The target is RNA polymerase subunit sigma-70 from Pseudomonadota.

Target sequence: MPGKPDELFRSDLVALVPKLRRFAQSLTGNRQDGDDLVQAACEKALRNAAQFVPGTRMDSWMYRIIQTLWIDDRRRNRTRGTAIDPEDAYLSDEGRAANLPEDRMMLAQTRRAMADLPENQREVLALVAIEGLSYKDAAETLAIPVGTVMSRLSRAREALLPKLGLSQGRRQ

Starting minibinder sequence: SDDDDSSPAIALLAVIIANREGFEAAASSGDEDDPEAQDRVFQEILARLQSMSLEELLALMRRLRQ

Modelled complex:
């Protein structure tokens, strides 16, 4: 049974890790849980390397593995979809990026608002707005119609605006 | 080399701005449900936001809150 990943596959996977960490952290809401998710996803990818179709996007394949693991873990660990308050371990290592207290609070509010989105809205937002996938590629990654990608982004916008106190440039 | 501190702010701004500009582009083309047209507008907005520093993004968010 051919299933051993070759050196090129492993090298390509390692090169993706920074992007995978960014995506996973946007789903989990904190760096530590995101890194654990990436590690589990990479282990699964290596065990199942023969399922990767050469010539297709490895980032999309890995995003799907991460998303599937994240959804499955949450459902198995929470029987009714109870929300978990994200840990904000990121603030303890802030560095230079957000030095003002107001700015740090705004970043924390943004992370919390994303973490409070329904799972199906958060994953679409992360793929399209953070990772920059086209609507078509996001739809393929999540195995949903493109119209569903569009409607979930619209609903994510409606959910996020009041949570952040942001003004809307559009009138009803 | 990418610091992901700005990614959640970029995502929120992109969704807010692209949805508004997507409506304008769709009205011009006469196809309000054209996924490729909305995607193109979204990607253009995202590229603009990704060229901004974290400080510039935070300043934009502060202005939008007013």
């Amino acid at each position: 049974m051919p299933g051993k990943p070759d050196e090129l596959f492993r090298s390509d996977l390692v090169a993706l890790v920074p992007k995978l960490r960014r995506f996973a952290q946007s789903l989990t809401g904190n760096r530590q849980d995101g890194d654990d998710l990436v590690q589990a996803a990479c282990e699964k990818a290596l065990r199942n390397a023969a399922q990767f179709v050469p010539g297709t996007r490895m980032d999309s394949w890995m995003y799907r593995i991460i998303q599937t693991l994240w959804i499955d873990d949450r459902r198995r660990n929470r029987t009714r979809g109870t929300a978990i308050d994200p840990e904000d371990a990121y603030l303890s290592d802030e560095g230079r990026a957000a030095n003002l207290p107001e700015d740090r609070m705004m970043l924390a509010q943004t992370r919390r608002a994303m973490a409070d989105l329904p799972e199906n809205q958060r994953e679409v937002l992360a793929l399209v707005a953070i990772e920059g996938l086209s609507y078509k590629d996001a739809a393929e990654t999540l195995a949903i119609p493109v119209g569903t990608v569009m409607s979930r982004l619209s609903r994510a916008r409606e959910a996020l605006l009041p949570k952040l106190g942001l003004s809307q440039g559009r009138r009803q | 080399s990418d610091d992901d501190d700005s990614s959640p702010a970029i995502a929120l701004l992109a969704v807010i701005i692209a949805n508004r500009e997507g409506f304008e582009a769709a009205a011009s083309s006469g196809d309000e449900d054209d996924p490729e047209a909305q995607d193109r507008v979204f990607q253009e907005i995202l590229a603009r936001l990704q060229s901004m520093s974290l400080e510039e993004l935070l300043a934009l968010m502060r202005r939008l809150r007013q």

All structures and effects described here come from computation, and none from experiment.

The starting design serves as the reference, meaning the best design so far. What happens with the replacements F42I and M61I, given that binder Phe42 rests on target Val128 and Ala129, and binder Met61 on target Met106? Predicted binding is weaker, and the mutant has no reliable pose. Isoleucine is hydrophobic too, but it is short and branches near the backbone, so it may lack the reach needed at either site.

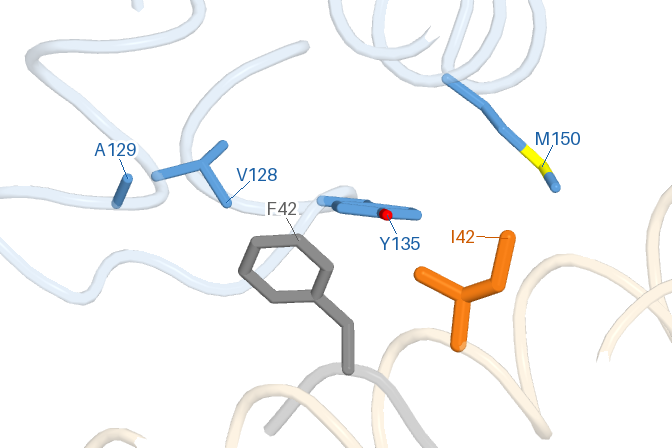
F42I near target Val128 and Ala129, with the old side chain gray, the new one orange and target residues blue. Dashes in these pictures mark polar contacts in a single prediction; some don't hold up in repeat predictions, and the text doesn't count them.

What about P8Y with Q43H? Binder Pro8 has no lasting target contact, while Gln43 hydrogen-bonds to the backbone of target Leu133. Predicted binding is stronger, and this mutant becomes the reference. Tyr8 lies against target Arg111 and Met114. His43 hydrogen-bonds to the backbone of target Gly132 and Leu133 and packs along Leu133 to Tyr135, while binder Gln38 gains target Met150. Both rings add contact, so either or both could be responsible.

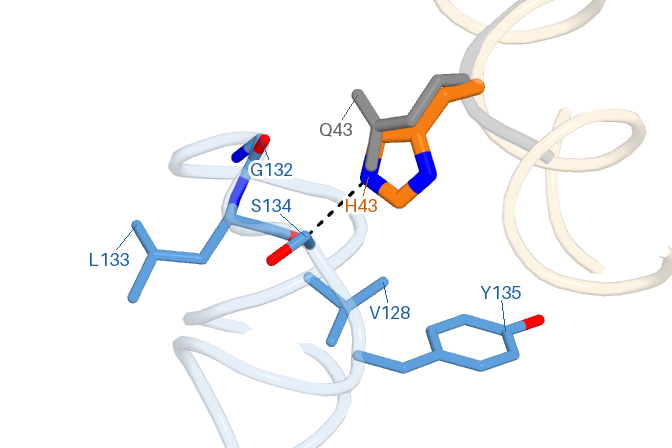
Q43H beside target Gly132, Leu133, Ser134 and Tyr135.

How does helix 3 respond to M61V and R65L? Both old residues touch target Met106, and Arg65 also contacts target Leu166 and hydrogen-bonds to Gln109 and the Leu164 backbone. The mutant's predicted binding is much weaker. The binder shifts, Val61 only grazes target Met106, and Leu65 keeps the packing without the hydrogen bonds. Valine may be too short, though this pair cannot separate the two losses.

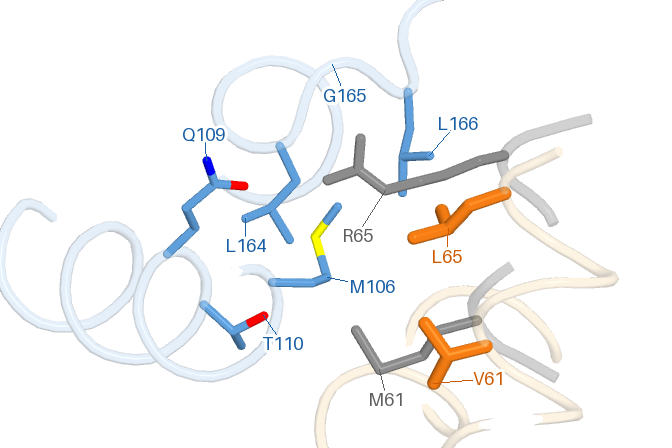
R65L and M61V near target Met106, Gln109, Leu164 and Leu166.

What follows from V15F and F23Y in helix 1, where Val15 touches target Arg157 and Phe23 has no regular partner? Much weaker binding is predicted. Phe15 meets target Leu125, Ala129 and Leu153 in a shifted pose, and Tyr23 stays unengaged. The bulky ring at 15 may force the binder to move, so new contacts need not mean a better fit.

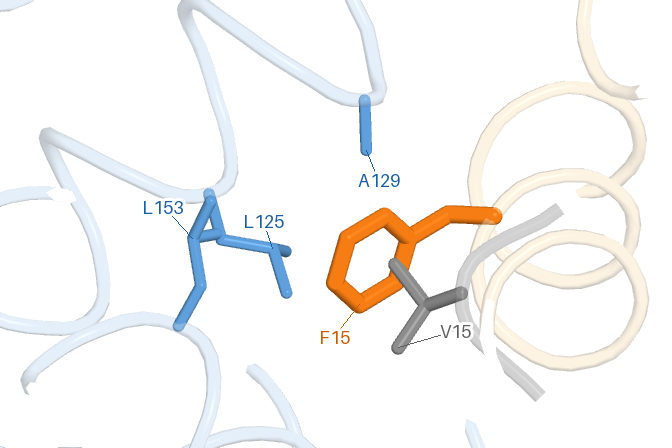
V15F with target Leu125, Ala129 and Leu153, the old binder overlaid on the mutant's pose.

Where do Q38V and D39V lead? In helix 2, Gln38 touches target Met150, while Asp39 sits against target Ser134 and Tyr135 and hydrogen-bonds to the Tyr135 backbone. Predicted binding becomes far weaker, with no trustworthy pose. Valine's side chain cannot make that hydrogen bond, and two adjacent valines may also destabilize the helix.

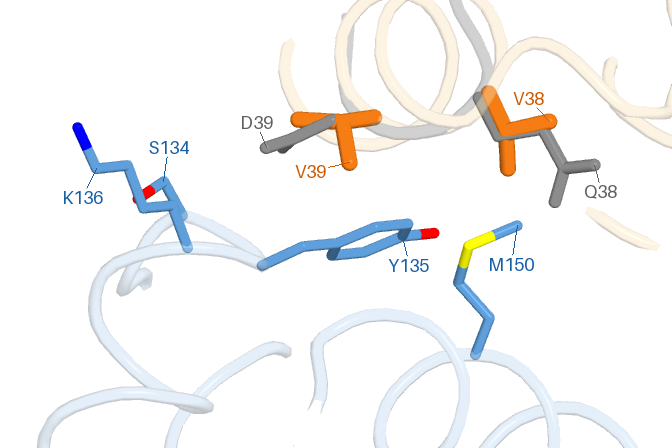
D39V and Q38V overlaid on the reference pose, near target Ser134, Tyr135 and Met150.

What if A9V accompanies D39L? Ala9 makes no consistent target contact, and Asp39 holds target Ser134 and Tyr135. Predicted binding is again much weaker, and the binder cannot be placed with confidence. Leucine suits helices and resembles aspartate in shape, which points toward the missing polar group, although Val9 may contribute.

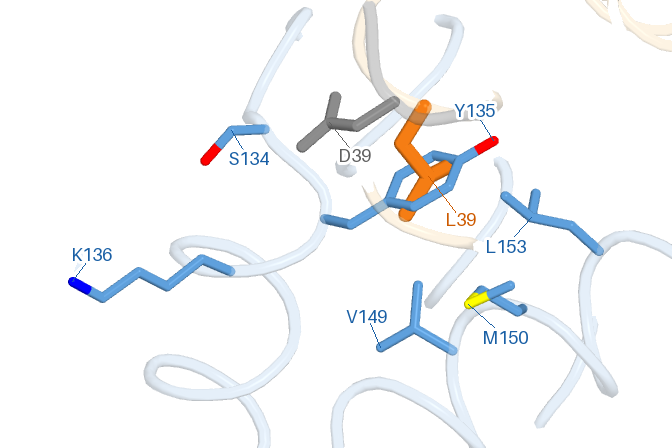
D39L overlaid on the reference pose, near target Ser134, Tyr135 and Lys136.

How do R20M and L46M fare, when Arg20 has no stable partner in the reference and Leu46 touches target Ala129? This mutant is predicted to bind more weakly. Met20 is unengaged and Met46 keeps the same contact, but binder His43 loses its packing against target Leu133 and Ser134. A flexible methionine at 46 may support that neighboring patch less well.

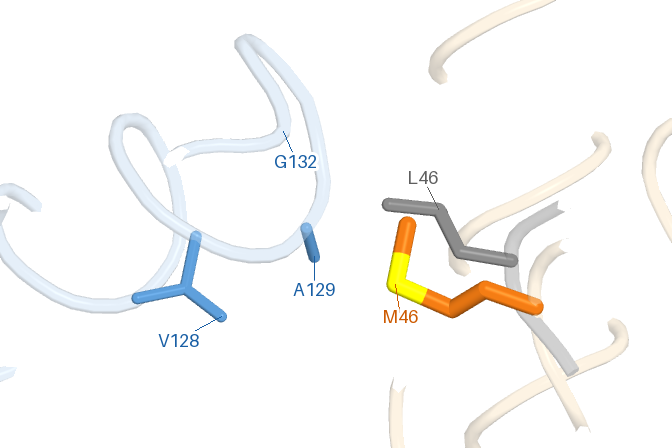
L46M near target Val128, Ala129 and Gly132.

What is the effect of I10M with V15E? Ile10 just brushes target Ala129, and Val15 leans on target Arg157. The prediction is for far weaker binding. Glu15 does form a salt bridge with target Arg157, but it also meets Leu125, while Met10 has no lasting contact and binder Phe42 and His43 lose target Tyr135. Placing a charge against a hydrophobic surface may cost more than the salt bridge returns.

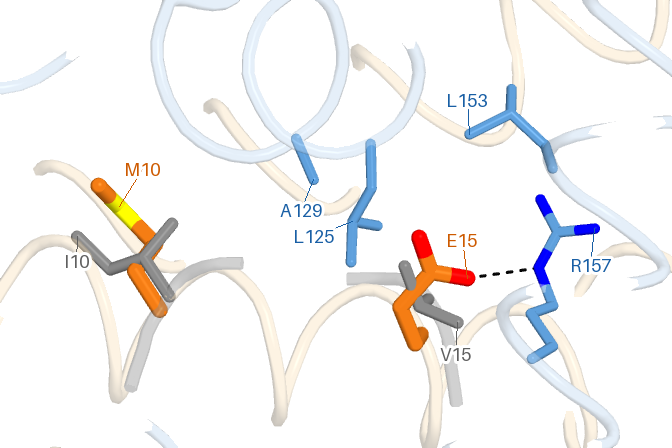
V15E and I10M near target Leu125, Ala129 and Arg157.

What does D39L do alongside L64F? Asp39 bonds to the target Tyr135 backbone, and Leu64 makes a backbone-to-backbone hydrogen bond with target Ser167. Predicted binding weakens sharply. In a shifted pose, Leu39 still touches target Ser134 and Tyr135 without the hydrogen bond, and Phe64 merely skims target Leu166. Binder Arg65 also releases target Gln109, so the loss may be spread over both helices.

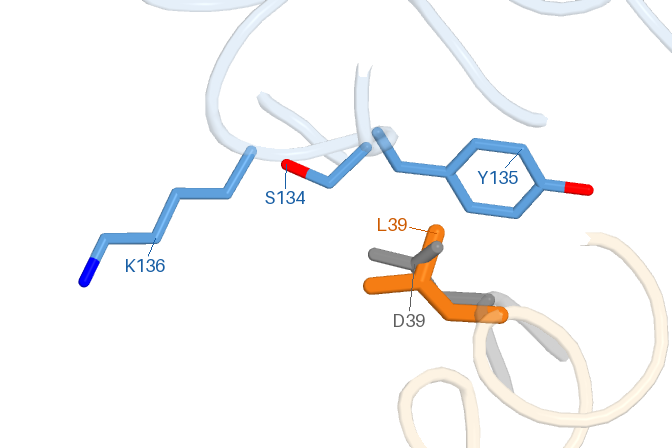
D39L beside target Ser134, Tyr135 and Lys136.

What comes of V15A and D39K, which replace the binder's contacts with target Arg157 and with Ser134 and Tyr135, respectively? Binding is predicted to be much weaker, and no dependable pose emerges. Alanine offers less surface than valine. Lysine cannot accept a hydrogen bond from a backbone NH, the likely role of Asp39, and target Lys136 may repel it.

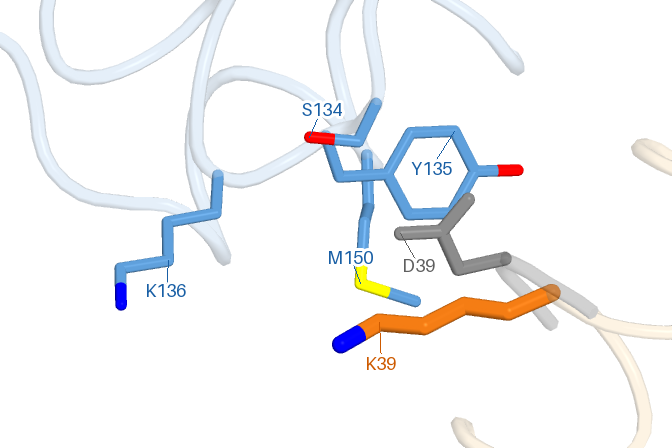
D39K near target Ser134, Tyr135 and Lys136.

How does the binder take L58K and L64V? Leu58 lies on target Asp103 and Leu107, and the Leu64 backbone bonds to target Ser167. Predicted binding comes out far weaker. The pose moves, Lys58 keeps only target Asp103, and Val64 has no regular contact. Lysine forms no salt bridge here despite the adjacent acid, suggesting that hydrophobic cover of target Leu107 is more useful.

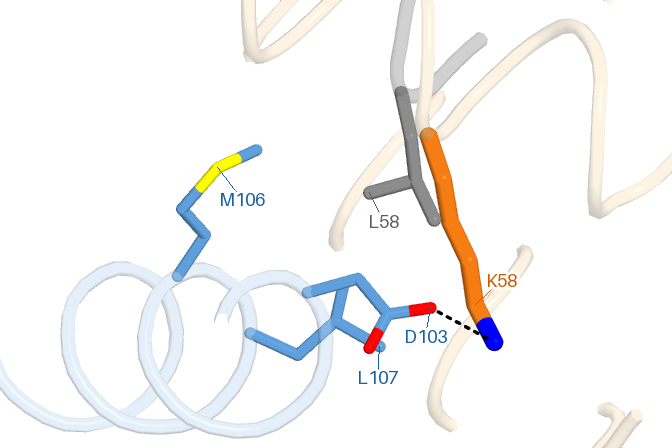
L58K near target Asp103, Met106 and Leu107.

And L58F with R62M? Leu58 covers target Asp103 and Leu107, while Arg62 touches target Glu102 and Met106 and forms a salt bridge with Asp103. Weaker binding is predicted. Phe58 adds target Met106, and Met62 retains the packing without the salt bridge. The ring may fit less well than leucine, but with contacts both gained and lost, the cause is unclear.

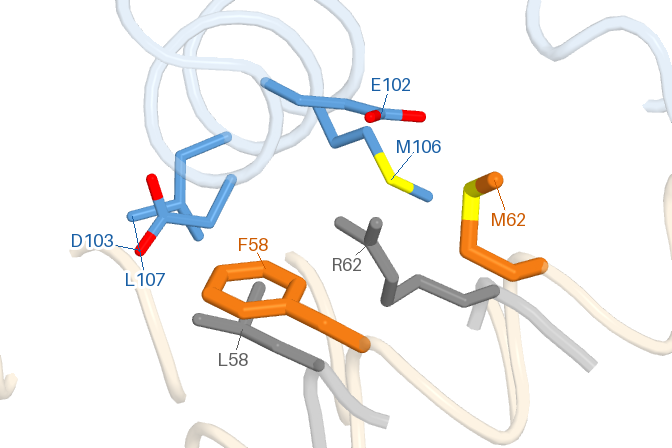
L58F and R62M near target Glu102, Asp103, Met106 and Leu107.

What results from D39L with R65K? Asp39 hydrogen-bonds to the target Tyr135 backbone, and Arg65 to target Gln109 and the Leu164 backbone. The mutant has much weaker predicted binding and no reliable pose. Lysine preserves the charge at 65, but since every D39L mutant so far has similarly weak predicted binding, little can be concluded about that replacement.

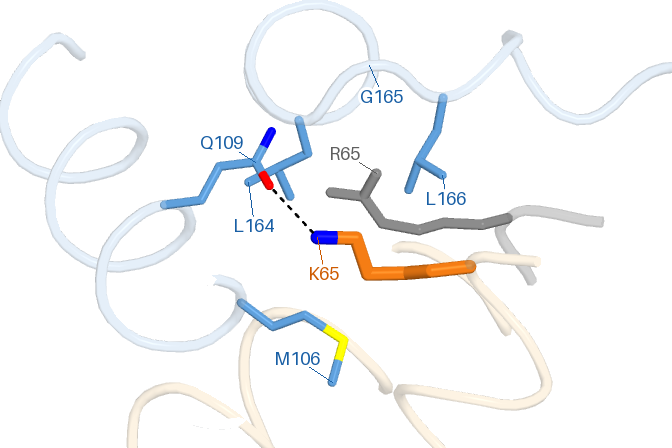
R65K near target Met106, Gln109, Leu164 and Leu166.

How about E24I and D39M, where Glu24 has no consistent target partner and Asp39 meets target Ser134 and Tyr135? Here too predicted binding is far weaker, and the pose is uncertain. Methionine is flexible but a poor hydrogen-bond acceptor, which fits a need for polar chemistry at 39.

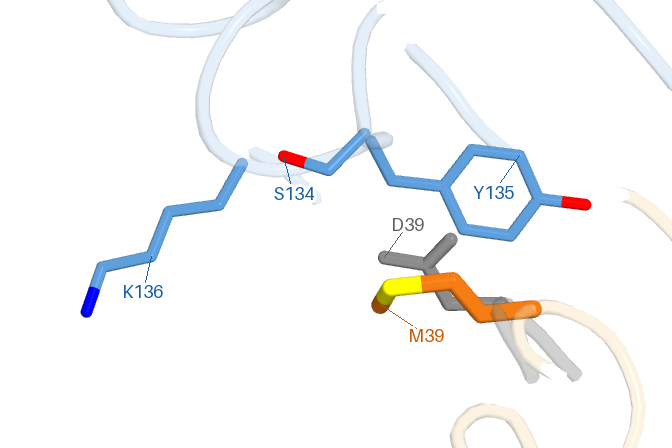
D39M near target Ser134, Tyr135 and Lys136.

What happens when F23K joins R65L? Phe23 has no steady partner, while Arg65 touches target Met106 and Leu166 and hydrogen-bonds to Gln109 and Leu164. Predicted binding is about unchanged, and the reference stays. Lys23 is unengaged, and Leu65 nestles against target Met106, Leu164 and Leu166. Packing can apparently stand in for the hydrogen bonds, which makes M61V the likelier cause of the earlier loss with R65L.

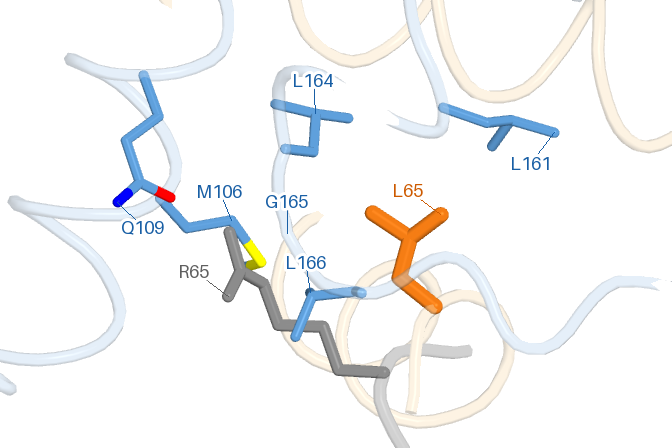
R65L among target Met106, Gln109, Leu164 and Leu166.

What do L12E and R62L bring? Leu12 rests on target Leu164 and Leu166, and Arg62 contacts target Glu102 and Met106, with a salt bridge to Asp103. Stronger binding is predicted, so this mutant is the new reference. The pose shifts, and Glu12 hydrogen-bonds to target Thr110 while touching Leu164. Leu62 keeps only target Met106. Binder Asp4 and Ser7 gain target Arg22, although Phe42 and His43 lose some packing. The new helix 1 contacts may outweigh those losses, but neither replacement can be credited alone.

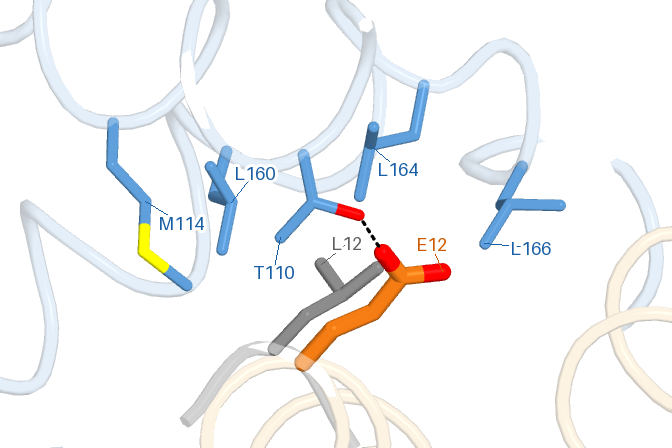
L12E near target Thr110, Leu164 and Leu166.

What is the outcome of P35A and D39N, with Pro35 lying on target Val146 and Met150 and Asp39 bonded to the target Tyr135 backbone? Predicted binding holds roughly level, and the reference is kept. Ala35 and Asn39 preserve the old contacts, including the hydrogen bond. Position 39 therefore seems to need a short hydrogen-bond acceptor more than a negative charge.

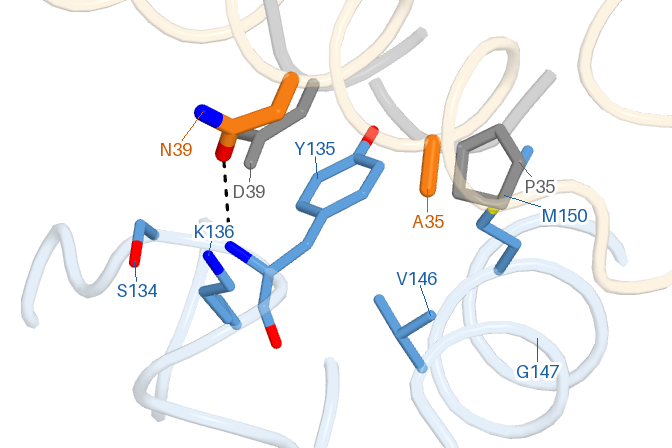
D39N and P35A near target Ser134, Tyr135, Val146 and Met150.

How do D2Y and N19S perform, when Asp2 has no lasting contact and Asn19 touches target Leu161? Predicted binding is much weaker. Tyr2 finds no partner, and Ser19 meets target Arg157 instead. As the pose shifts, binder Asp4 loses target Arg22, and Asp5 loses target Leu107 and its salt bridge with Arg111. The smaller serine may let helix 1 slip, though Tyr2 could also play a part.

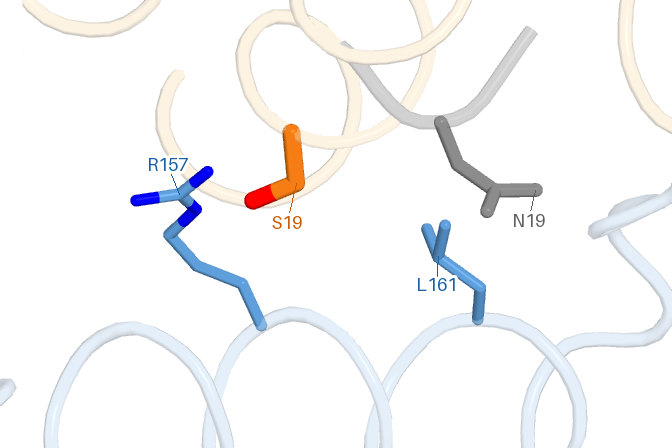
N19S with target Arg157 and Leu161, the old binder overlaid on the mutant's pose.

The best design carries P8Y, L12E, Q43H and R62L. Its modelled interface is confident, and its predicted binding is much stronger than that of the starting design.

Final sequence: SDDDDSSYAIAELAVIIANREGFEAAASSGDEDDPEAQDRVFHEILARLQSMSLEELLALMLRLRQ

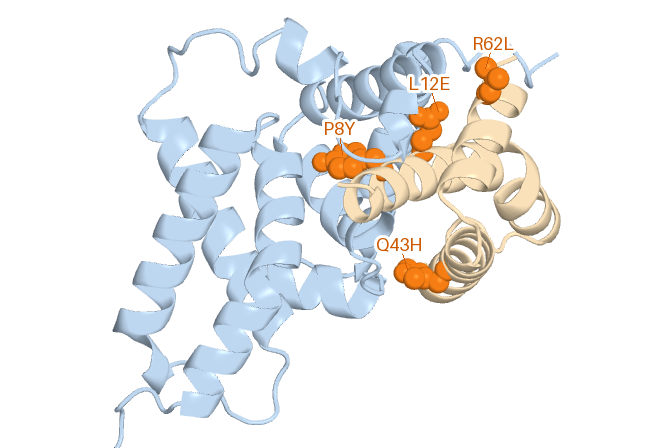
The final complex, with the target pale blue, the binder pale orange and side chains that differ from the start as orange spheres.

The predictions favor a binder that engages this target with all three helices, though paired replacements make each single-position preference an inference. In helix 1, they favor tyrosine at 8 against target Arg111 and Met114, glutamate at 12 bonding to target Thr110, and valine at 15. Asn19 on target Leu161 and the salt bridge from Asp5 to target Arg111 also appear worth keeping.

In helix 2, the clearest preference is aspartate or asparagine at 39 for the target Tyr135 backbone, supported by phenylalanine at 42 on target Val128 and Ala129 and histidine at 43 along the target's Gly132 to Ser134 loop. In helix 3, leucine at 58 and 62 and methionine at 61 cover the surface around target Met106, and 65 accepts arginine or leucine.

The changes to avoid are hydrophobic residues or lysine at 39, short branched residues at 61, lysine at 58, and bulky or charged residues at 15, even where they add a contact.